Designing a nanobody against the mRNA interferase YafQ

The target is the bacterial mRNA interferase YafQ: MLIIQTTKQFEKDYKKIFKSGQKDMEKIKKIMTQLANSEQLEEKHRDHILIGNHIGRRECHIESDWLLIYRFIDEDKIRFERTGSHSELFS

The starting nanobody, numbered sequentially along its chain, is: QVQLVESGGGLVQAGGSLRLSCAASGSTISTYLLGWYRQAPGKQREVVATSTPSGDTDYADSVKGRFTISRDNDKNTVDLQMNNLKPEDTADYYCRAQDFFGLVPNGDYWGQGTQVTVSS

Predicted starting complex, target first:
Amino acid sequence: MLIIQTTKQFEKDYKKIFKSGQKDMEKIKKIMTQLANSEQLEEKHRDHILIGNHIGRRECHIESDWLLIYRFIDEDKIRFERTGSHSELFS
Amino acid sequence: QVQLVESGGGLVQAGGSLRLSCAASGSTISTYLLGWYRQAPGKQREVVATSTPSGDTDYADSVKGRFTISRDNDKNTVDLQMNNLKPEDTADYYCRAQDFFGLVPNGDYWGQGTQVTVSS
Repeated sequence: MLIIQTTKQFEKDYKKIFKSGQKDMEKIKKIMTQLANSEQLEEKHRDHILIGNHIGRRECHIESDWLLIYRFIDEDKIRFERTGSHSELFS
Repeated sequence: QVQLVESGGGLVQAGGSLRLSCAASGSTISTYLLGWYRQAPGKQREVVATSTPSGDTDYADSVKGRFTISRDNDKNTVDLQMNNLKPEDTADYYCRAQDFFGLVPNGDYWGQGTQVTVSS
């Protein structure tokens, strides 16, 4: 199991979504656990690398407009960096 | 299951310094809200300092500028550096790890405590 790291902005993003009460947080917990266990996600989550300004980062979809931005660090860590809607993360 | 073991407590003169350490075992604490708490005789347990998974810190007003919490997720530890100690800092000090993201059911763990006595 990879060592999980988070950014300060991920902590804020996560707390905002949690407090909204509008999202099923079990979905993001499941995906985070799968990624930390080096499991391949189902195709519906559209896990892929990002390019350009976001090189080295990966994106997957918790839901169609609920994204999770992360990266692998060294050979033993995963860092969750952002979560939220496409407009929140890329505007 | 996470097990927390505090160390570094003892007797120190007012104005002195002491470093408390909390070693975690059983699981990594990288996703936990870590904290130091204290309880003086006859008083309620109070929070002293906390550190989020990313290392964002918060302190009780009574210790700001004197105490520093630091975490090391690679070593699975959290420390409390206590400077300019005062007799009113005398208490049992406890380490706590709380599930921050909801990834661990019932993830709320306490250490056994370490005694700090500050003499005048």

Every structure and outcome here is computed, and none comes from measurement.

1. Problem: In the binder's CDR3 loop, Phe100 rests against target Glu11. What follows from changing phenylalanine 100 to lysine? Solution: The result is a large predicted loss, and the starting design remains the parent. The variant has no reliable pose on the target. Although lysine could in principle pair with glutamate, it probably cannot replace the ring's broad packing surface.

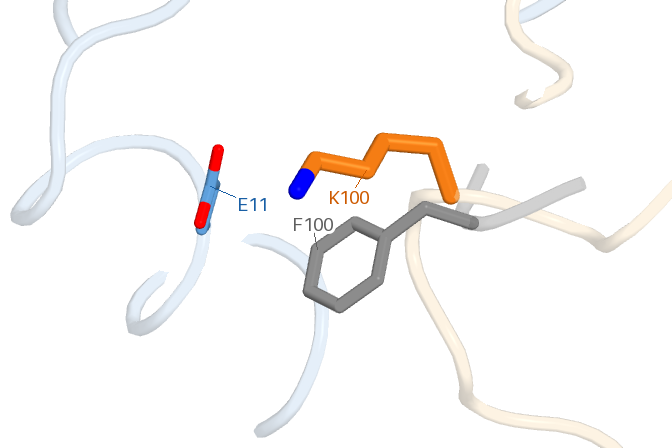
Phenylalanine 100 to lysine beside target Glu11, with the old side chain gray, the new one orange and the target blue. The close-ups each come from a single predicted structure, whose polar contacts are dashed; a bond that most other predictions lack is treated as absent in the text.

2. Problem: Binder Leu103, also in CDR3, lies against target Lys29 and Met32. How does leucine 103 to tryptophan fare? Solution: It brings a large predicted gain, and this design becomes the parent. Trp103 keeps those contacts and adds a hydrogen bond to target Tyr14. The indole likely suits this spot because it offers both a wide nonpolar face and an NH donor.

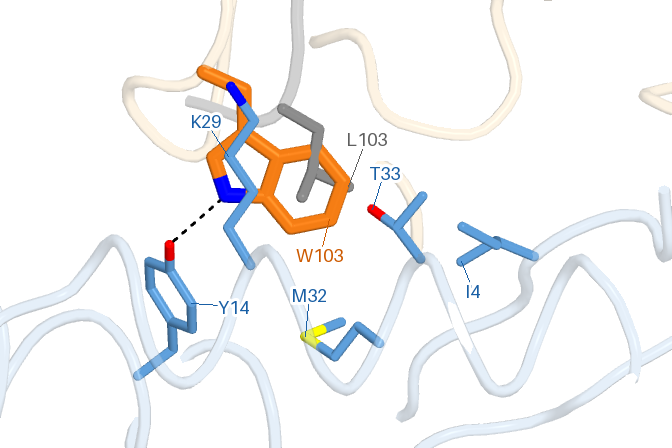
Leucine 103 to tryptophan, with target Ile4, Tyr14, Lys29, Met32 and Thr33.

3. Problem: Binder Trp103 touches target Lys29 and Met32 and hydrogen-bonds to Tyr14. What does tryptophan 103 to phenylalanine do? Solution: A large predicted loss follows, so the parent stays. Phe103 still meets Lys29 and Met32 but cannot bond to Tyr14. The backbone of binder Gly102 gains a hydrogen bond to Lys29, while binder Ser54 loses its packing against target Glu11. An aromatic ring alone seems insufficient.

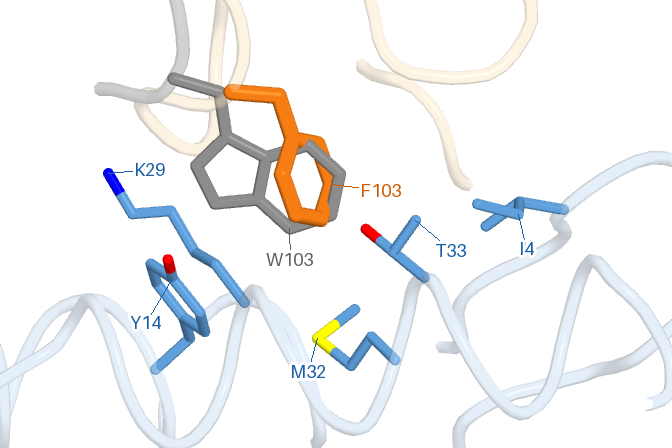
Tryptophan 103 to phenylalanine, with target Ile4, Tyr14, Lys29, Met32 and Thr33.

4. Problem: Binder Phe100 contacts target Glu11 and Lys15, and binder Trp103 contacts target Tyr14, Lys29 and Met32. What if phenylalanine 100 to tryptophan is paired with tryptophan 103 to valine? Solution: The pair gives a large predicted loss and is dropped. No dependable placement emerges. Valine lacks the indole's reach and donor, and tryptophan may crowd position 100, but the effects cannot be separated.

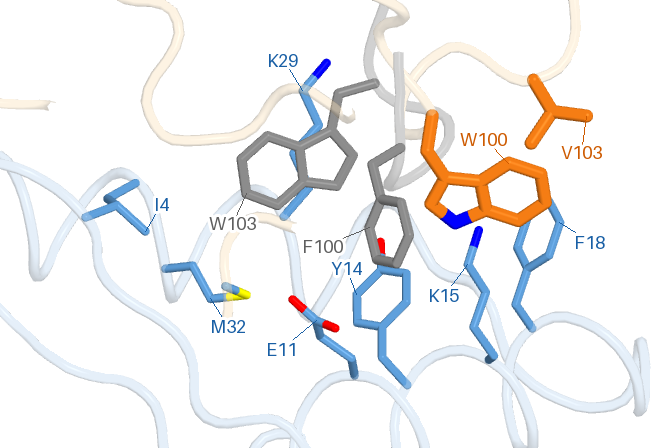
Phenylalanine 100 to tryptophan and tryptophan 103 to valine, laid onto the parent's pose near target Glu11, Tyr14, Lys15, Lys29 and Met32.

5. Problem: Binder Leu33, in CDR1, makes no lasting contact with the target. What comes of leucine 33 to glutamate? Solution: The design shows a predicted gain and becomes the parent, carrying Glu33 alongside Trp103. The acidic side chain has no consistent target partner either, so the contacts do not explain the gain.

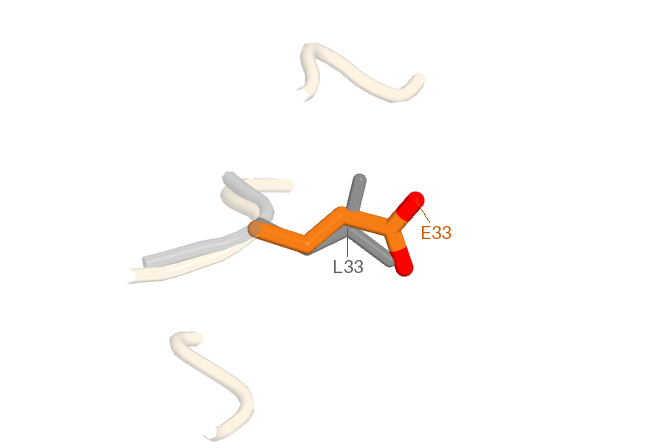
Leucine 33 to glutamate, with no target residue near enough to draw.

6. Problem: Binder Trp103 now hydrogen-bonds to target Tyr14, lies against Lys29 and Met32, and bonds to Lys29 through its own backbone. How does tryptophan 103 to phenylalanine fare with binder Glu33 present? Solution: Again the predicted loss is large, and tryptophan stays. Phe103 retains the packing without the hydrogen bonds. A new backbone bond from binder Gly102 to Lys29 apparently cannot make up for the indole.

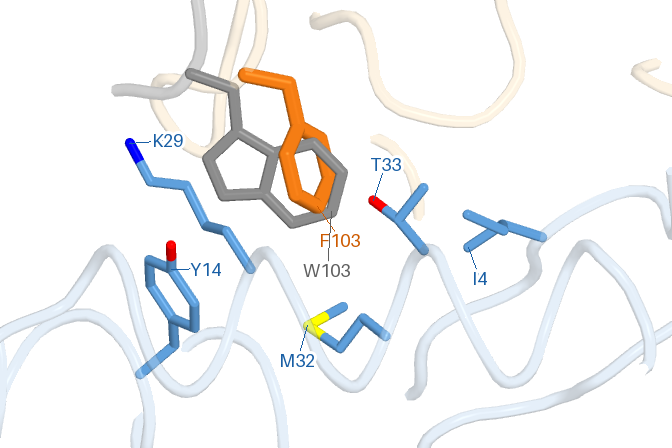
Tryptophan 103 to phenylalanine, shown among target Ile4, Tyr14, Lys29, Met32 and Thr33.

7. Problem: Binder Pro53, in CDR2, only grazes target Thr6 and Glu11. What is the effect of proline 53 to serine? Solution: This change causes a large predicted loss and is not kept. The binder's position on the target becomes uncertain. Proline restricts the backbone, so it may matter by holding its neighbors, binder Thr52 and Ser54, toward Glu11.

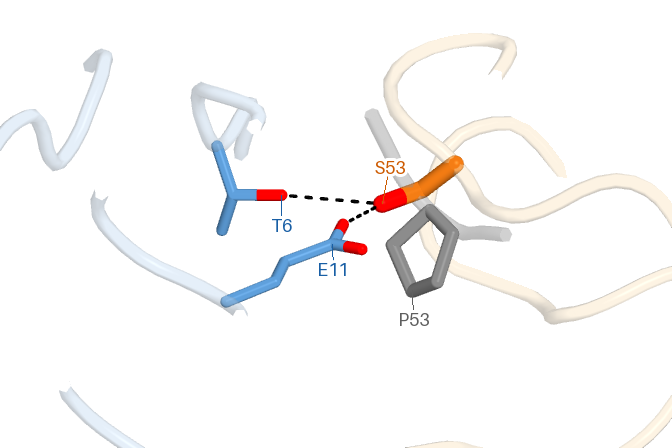
Proline 53 to serine, with target Thr6 and Glu11.

8. Problem: In CDR2, binder Ser54 touches target Thr7 and hydrogen-bonds to Glu11 through its side chain and backbone, while binder Asp56 forms a salt bridge with target Lys8. What do serine 54 to glycine and aspartate 56 to glutamate do together? Solution: They produce a predicted loss, leaving the parent in place. The Gly54 backbone bonds to target Thr6 and Glu11, and Glu56 touches Lys8 without the salt bridge. The missing hydroxyl, a looser loop or the longer acid could each contribute.

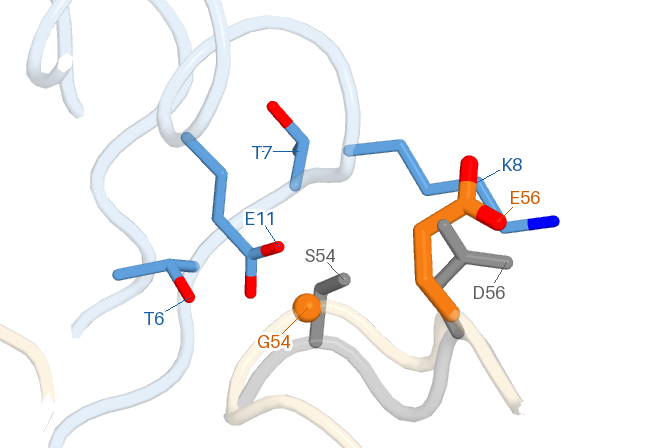
Serine 54 to glycine and aspartate 56 to glutamate, with target Thr6, Thr7, Lys8 and Glu11.

9. Problem: Binder Ser54 meets target Thr7 and Glu11, and binder Phe100 meets target Glu11 and Lys15. What about serine 54 to threonine with phenylalanine 100 to leucine? Solution: The parent stays, as the pair brings a large predicted loss. No trustworthy pose is found. Threonine's extra methyl may crowd the loop, or leucine may fit less well than a flat ring; neither change is tested alone.

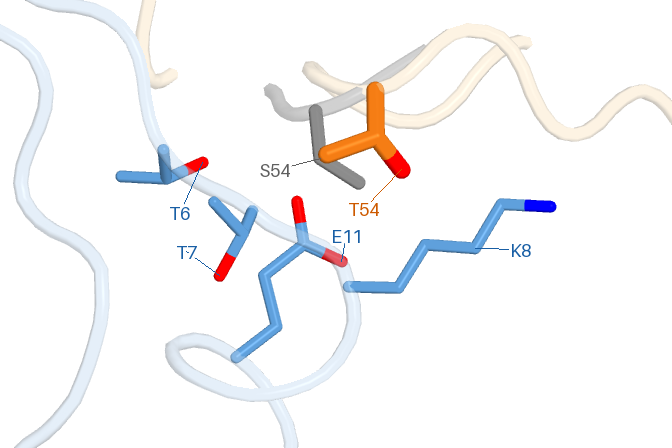
Serine 54 to threonine, with target Thr6, Thr7, Lys8 and Glu11.

10. Problem: Binder Ser30, in CDR1, lightly brushes target Ile3 and Ile4. Where does serine 30 to aspartate lead? Solution: The prediction is essentially unchanged, and the parent keeps serine. Asp30 sits against Ile4 and hydrogen-bonds to its backbone. The cost of drawing a charged group out of water may offset the closer contact.

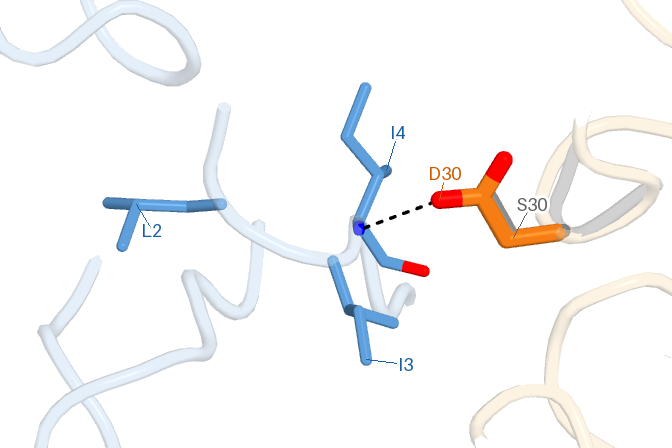
Serine 30 to aspartate, with target Leu2, Ile3 and Ile4.

11. Problem: Binder Asp56 lies against target Lys8 and pairs with its charge. What happens with aspartate 56 to threonine? Solution: The design comes out about level with the parent, which is retained. Thr56 makes only glancing contact with target Lys8 and Glu11. The salt bridge therefore seems to add little, perhaps because water competes for the charges.

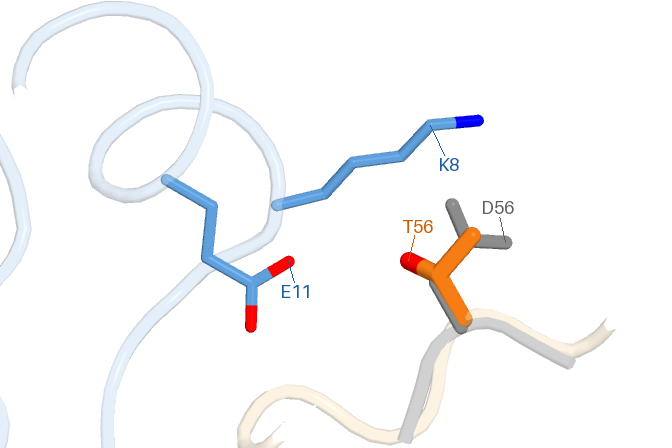
Aspartate 56 to threonine, with target Lys8 and Glu11.

12. Problem: Binder Ser54 touches target Thr7 and bonds to Glu11 through its hydroxyl and backbone. How does serine 54 to histidine fare? Solution: A large predicted loss rules the change out. His54 contacts target Thr7, Lys8 and Glu11 and keeps the backbone bond, but the side-chain bond disappears. A small hydroxyl probably meets Glu11 in a geometry that the bulkier ring cannot match.

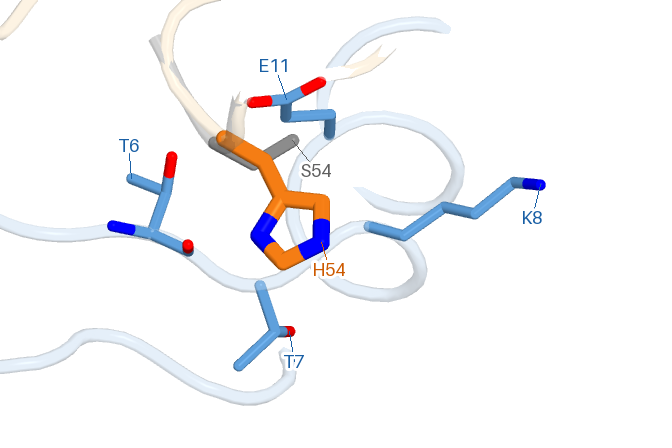
Serine 54 to histidine, with target Thr6, Thr7, Lys8 and Glu11.

13. Problem: In CDR3, binder Phe101 nestles against target Thr6, Phe10 and Tyr14, while binder Trp103 engages target Tyr14, Lys29 and Met32. What results from phenylalanine 101 to leucine plus tryptophan 103 to phenylalanine? Solution: Together they give a large predicted loss, and neither is carried forward. The variant cannot be placed with confidence. Shrinking both side chains plausibly strips too much from the packing around Tyr14.

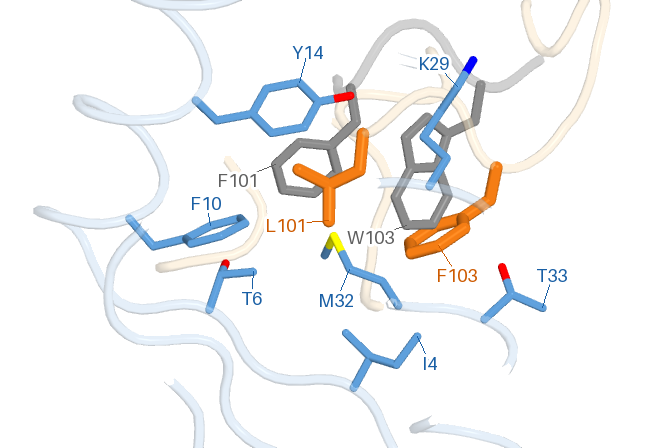
Phenylalanine 101 to leucine and tryptophan 103 to phenylalanine, with target Thr6, Phe10, Tyr14, Lys29 and Met32.

14. Problem: Binder Phe101 touches target Thr6, Phe10 and Tyr14, and its backbone bonds to Tyr14. What does phenylalanine 101 to leucine do alone? Solution: It too yields a large predicted loss, so the parent stands. Leu101 instead contacts target Tyr14, Lys15 and Phe18, without the backbone bond. Among other shifts, binder Trp103 picks up Thr6 and Phe10, and binder Phe100 loses Lys15. The loop appears to rearrange when the ring no longer anchors it.

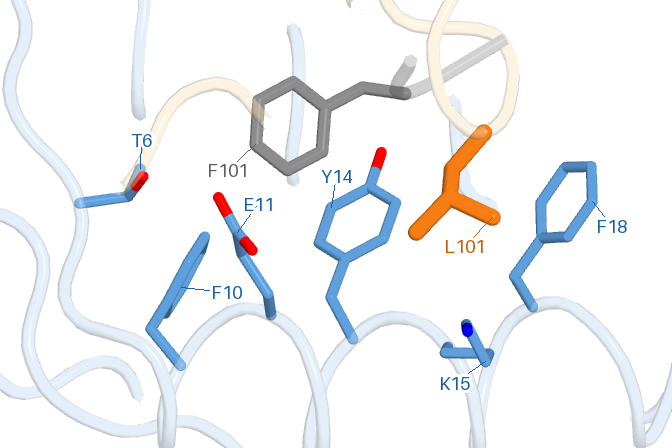
Phenylalanine 101 to leucine, with target Thr6, Phe10, Glu11, Tyr14, Lys15 and Phe18.

15. Problem: Binder Thr28, in CDR1, has no persistent target contact, and binder Asp56 forms a salt bridge with target Lys8. What follows from threonine 28 to tyrosine with aspartate 56 to asparagine? Solution: A predicted gain makes this design the parent. Tyr28 lies against target Met1, Ile4 and Thr33 and hydrogen-bonds to Asn37. Asn56 touches Lys8 without the salt bridge, and binder Trp103 gains contact with Ile4 and Thr33. Tyrosine's longer reach may help by widening the interface, though neither change is isolated.

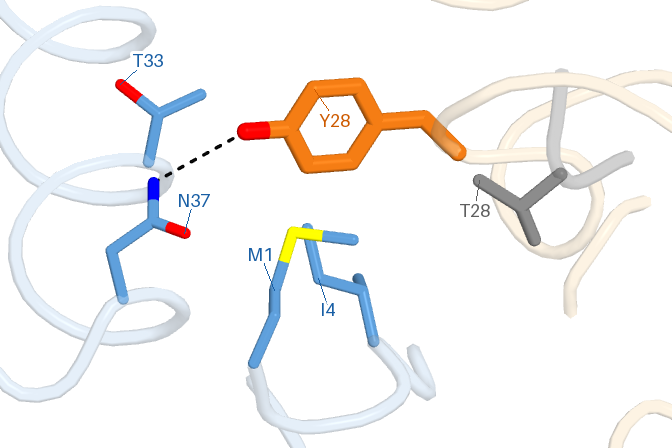
Threonine 28 to tyrosine, with target Met1, Ile4, Thr33 and Asn37.

16. Problem: Binder Thr52 and Ser54 hydrogen-bond to target Glu11, and Ser54 also touches target Thr7 and Lys8. How do threonine 52 to tyrosine and serine 54 to proline fare? Solution: The outcome is a large predicted loss, and the parent is kept. The complex has no well-defined arrangement. Proline lacks serine's hydroxyl and backbone NH, and tyrosine holds its hydroxyl much farther out than threonine, so either could disrupt bonding to Glu11.

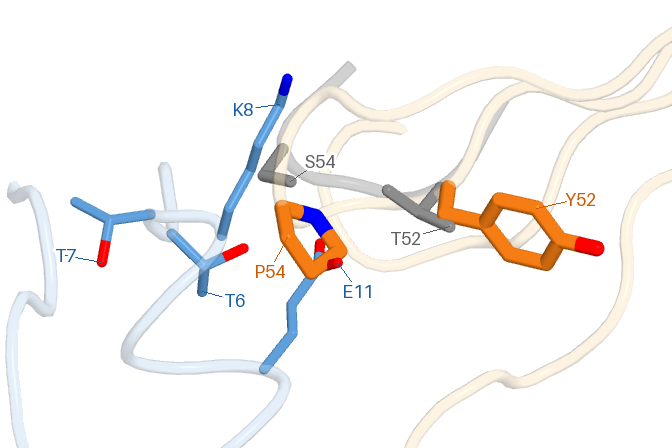
Threonine 52 to tyrosine and serine 54 to proline, laid onto the parent's pose near target Thr6, Thr7, Lys8 and Glu11.

The best overall is design 15: QVQLVESGGGLVQAGGSLRLSCAASGSYISTYELGWYRQAPGKQREVVATSTPSGNTDYADSVKGRFTISRDNDKNTVDLQMNNLKPEDTADYYCRAQDFFGWVPNGDYWGQGTQVTVSS

It carries threonine 28 to tyrosine, leucine 33 to glutamate, aspartate 56 to asparagine and leucine 103 to tryptophan. Together these give a large predicted gain over the start, with a confidently modelled interface.

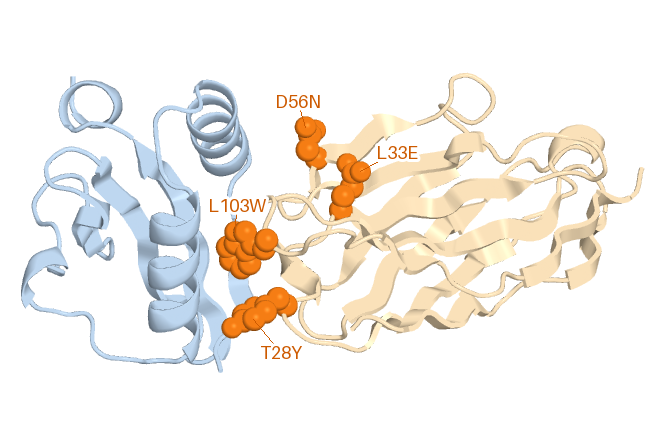
The whole final complex, with the target pale blue, the binder pale orange and the side chains that differ from the start as orange spheres.

What does YafQ want from a binder? The predictions favor an aromatic CDR3. Binder Phe100 rests against target Glu11, binder Phe101 fits against target Thr6, Phe10 and Tyr14, and binder Trp103 covers target Lys29 and Met32 while hydrogen-bonding to Tyr14. In CDR2 they favor small hydroxyl side chains at 52 and 54, directed at target Glu11, with proline between them, although position 52 is never changed alone.

Around this core, the favored binder has glutamate at 33, for reasons the contacts leave open, and tyrosine at 28 together with asparagine at 56. Binder positions 30 and 56 appear more tolerant, and a salt bridge to target Lys8 seems optional. The predictions argue against lysine at 100, smaller side chains at 101 or 103, serine in place of Pro53, and a bulky ring at 54.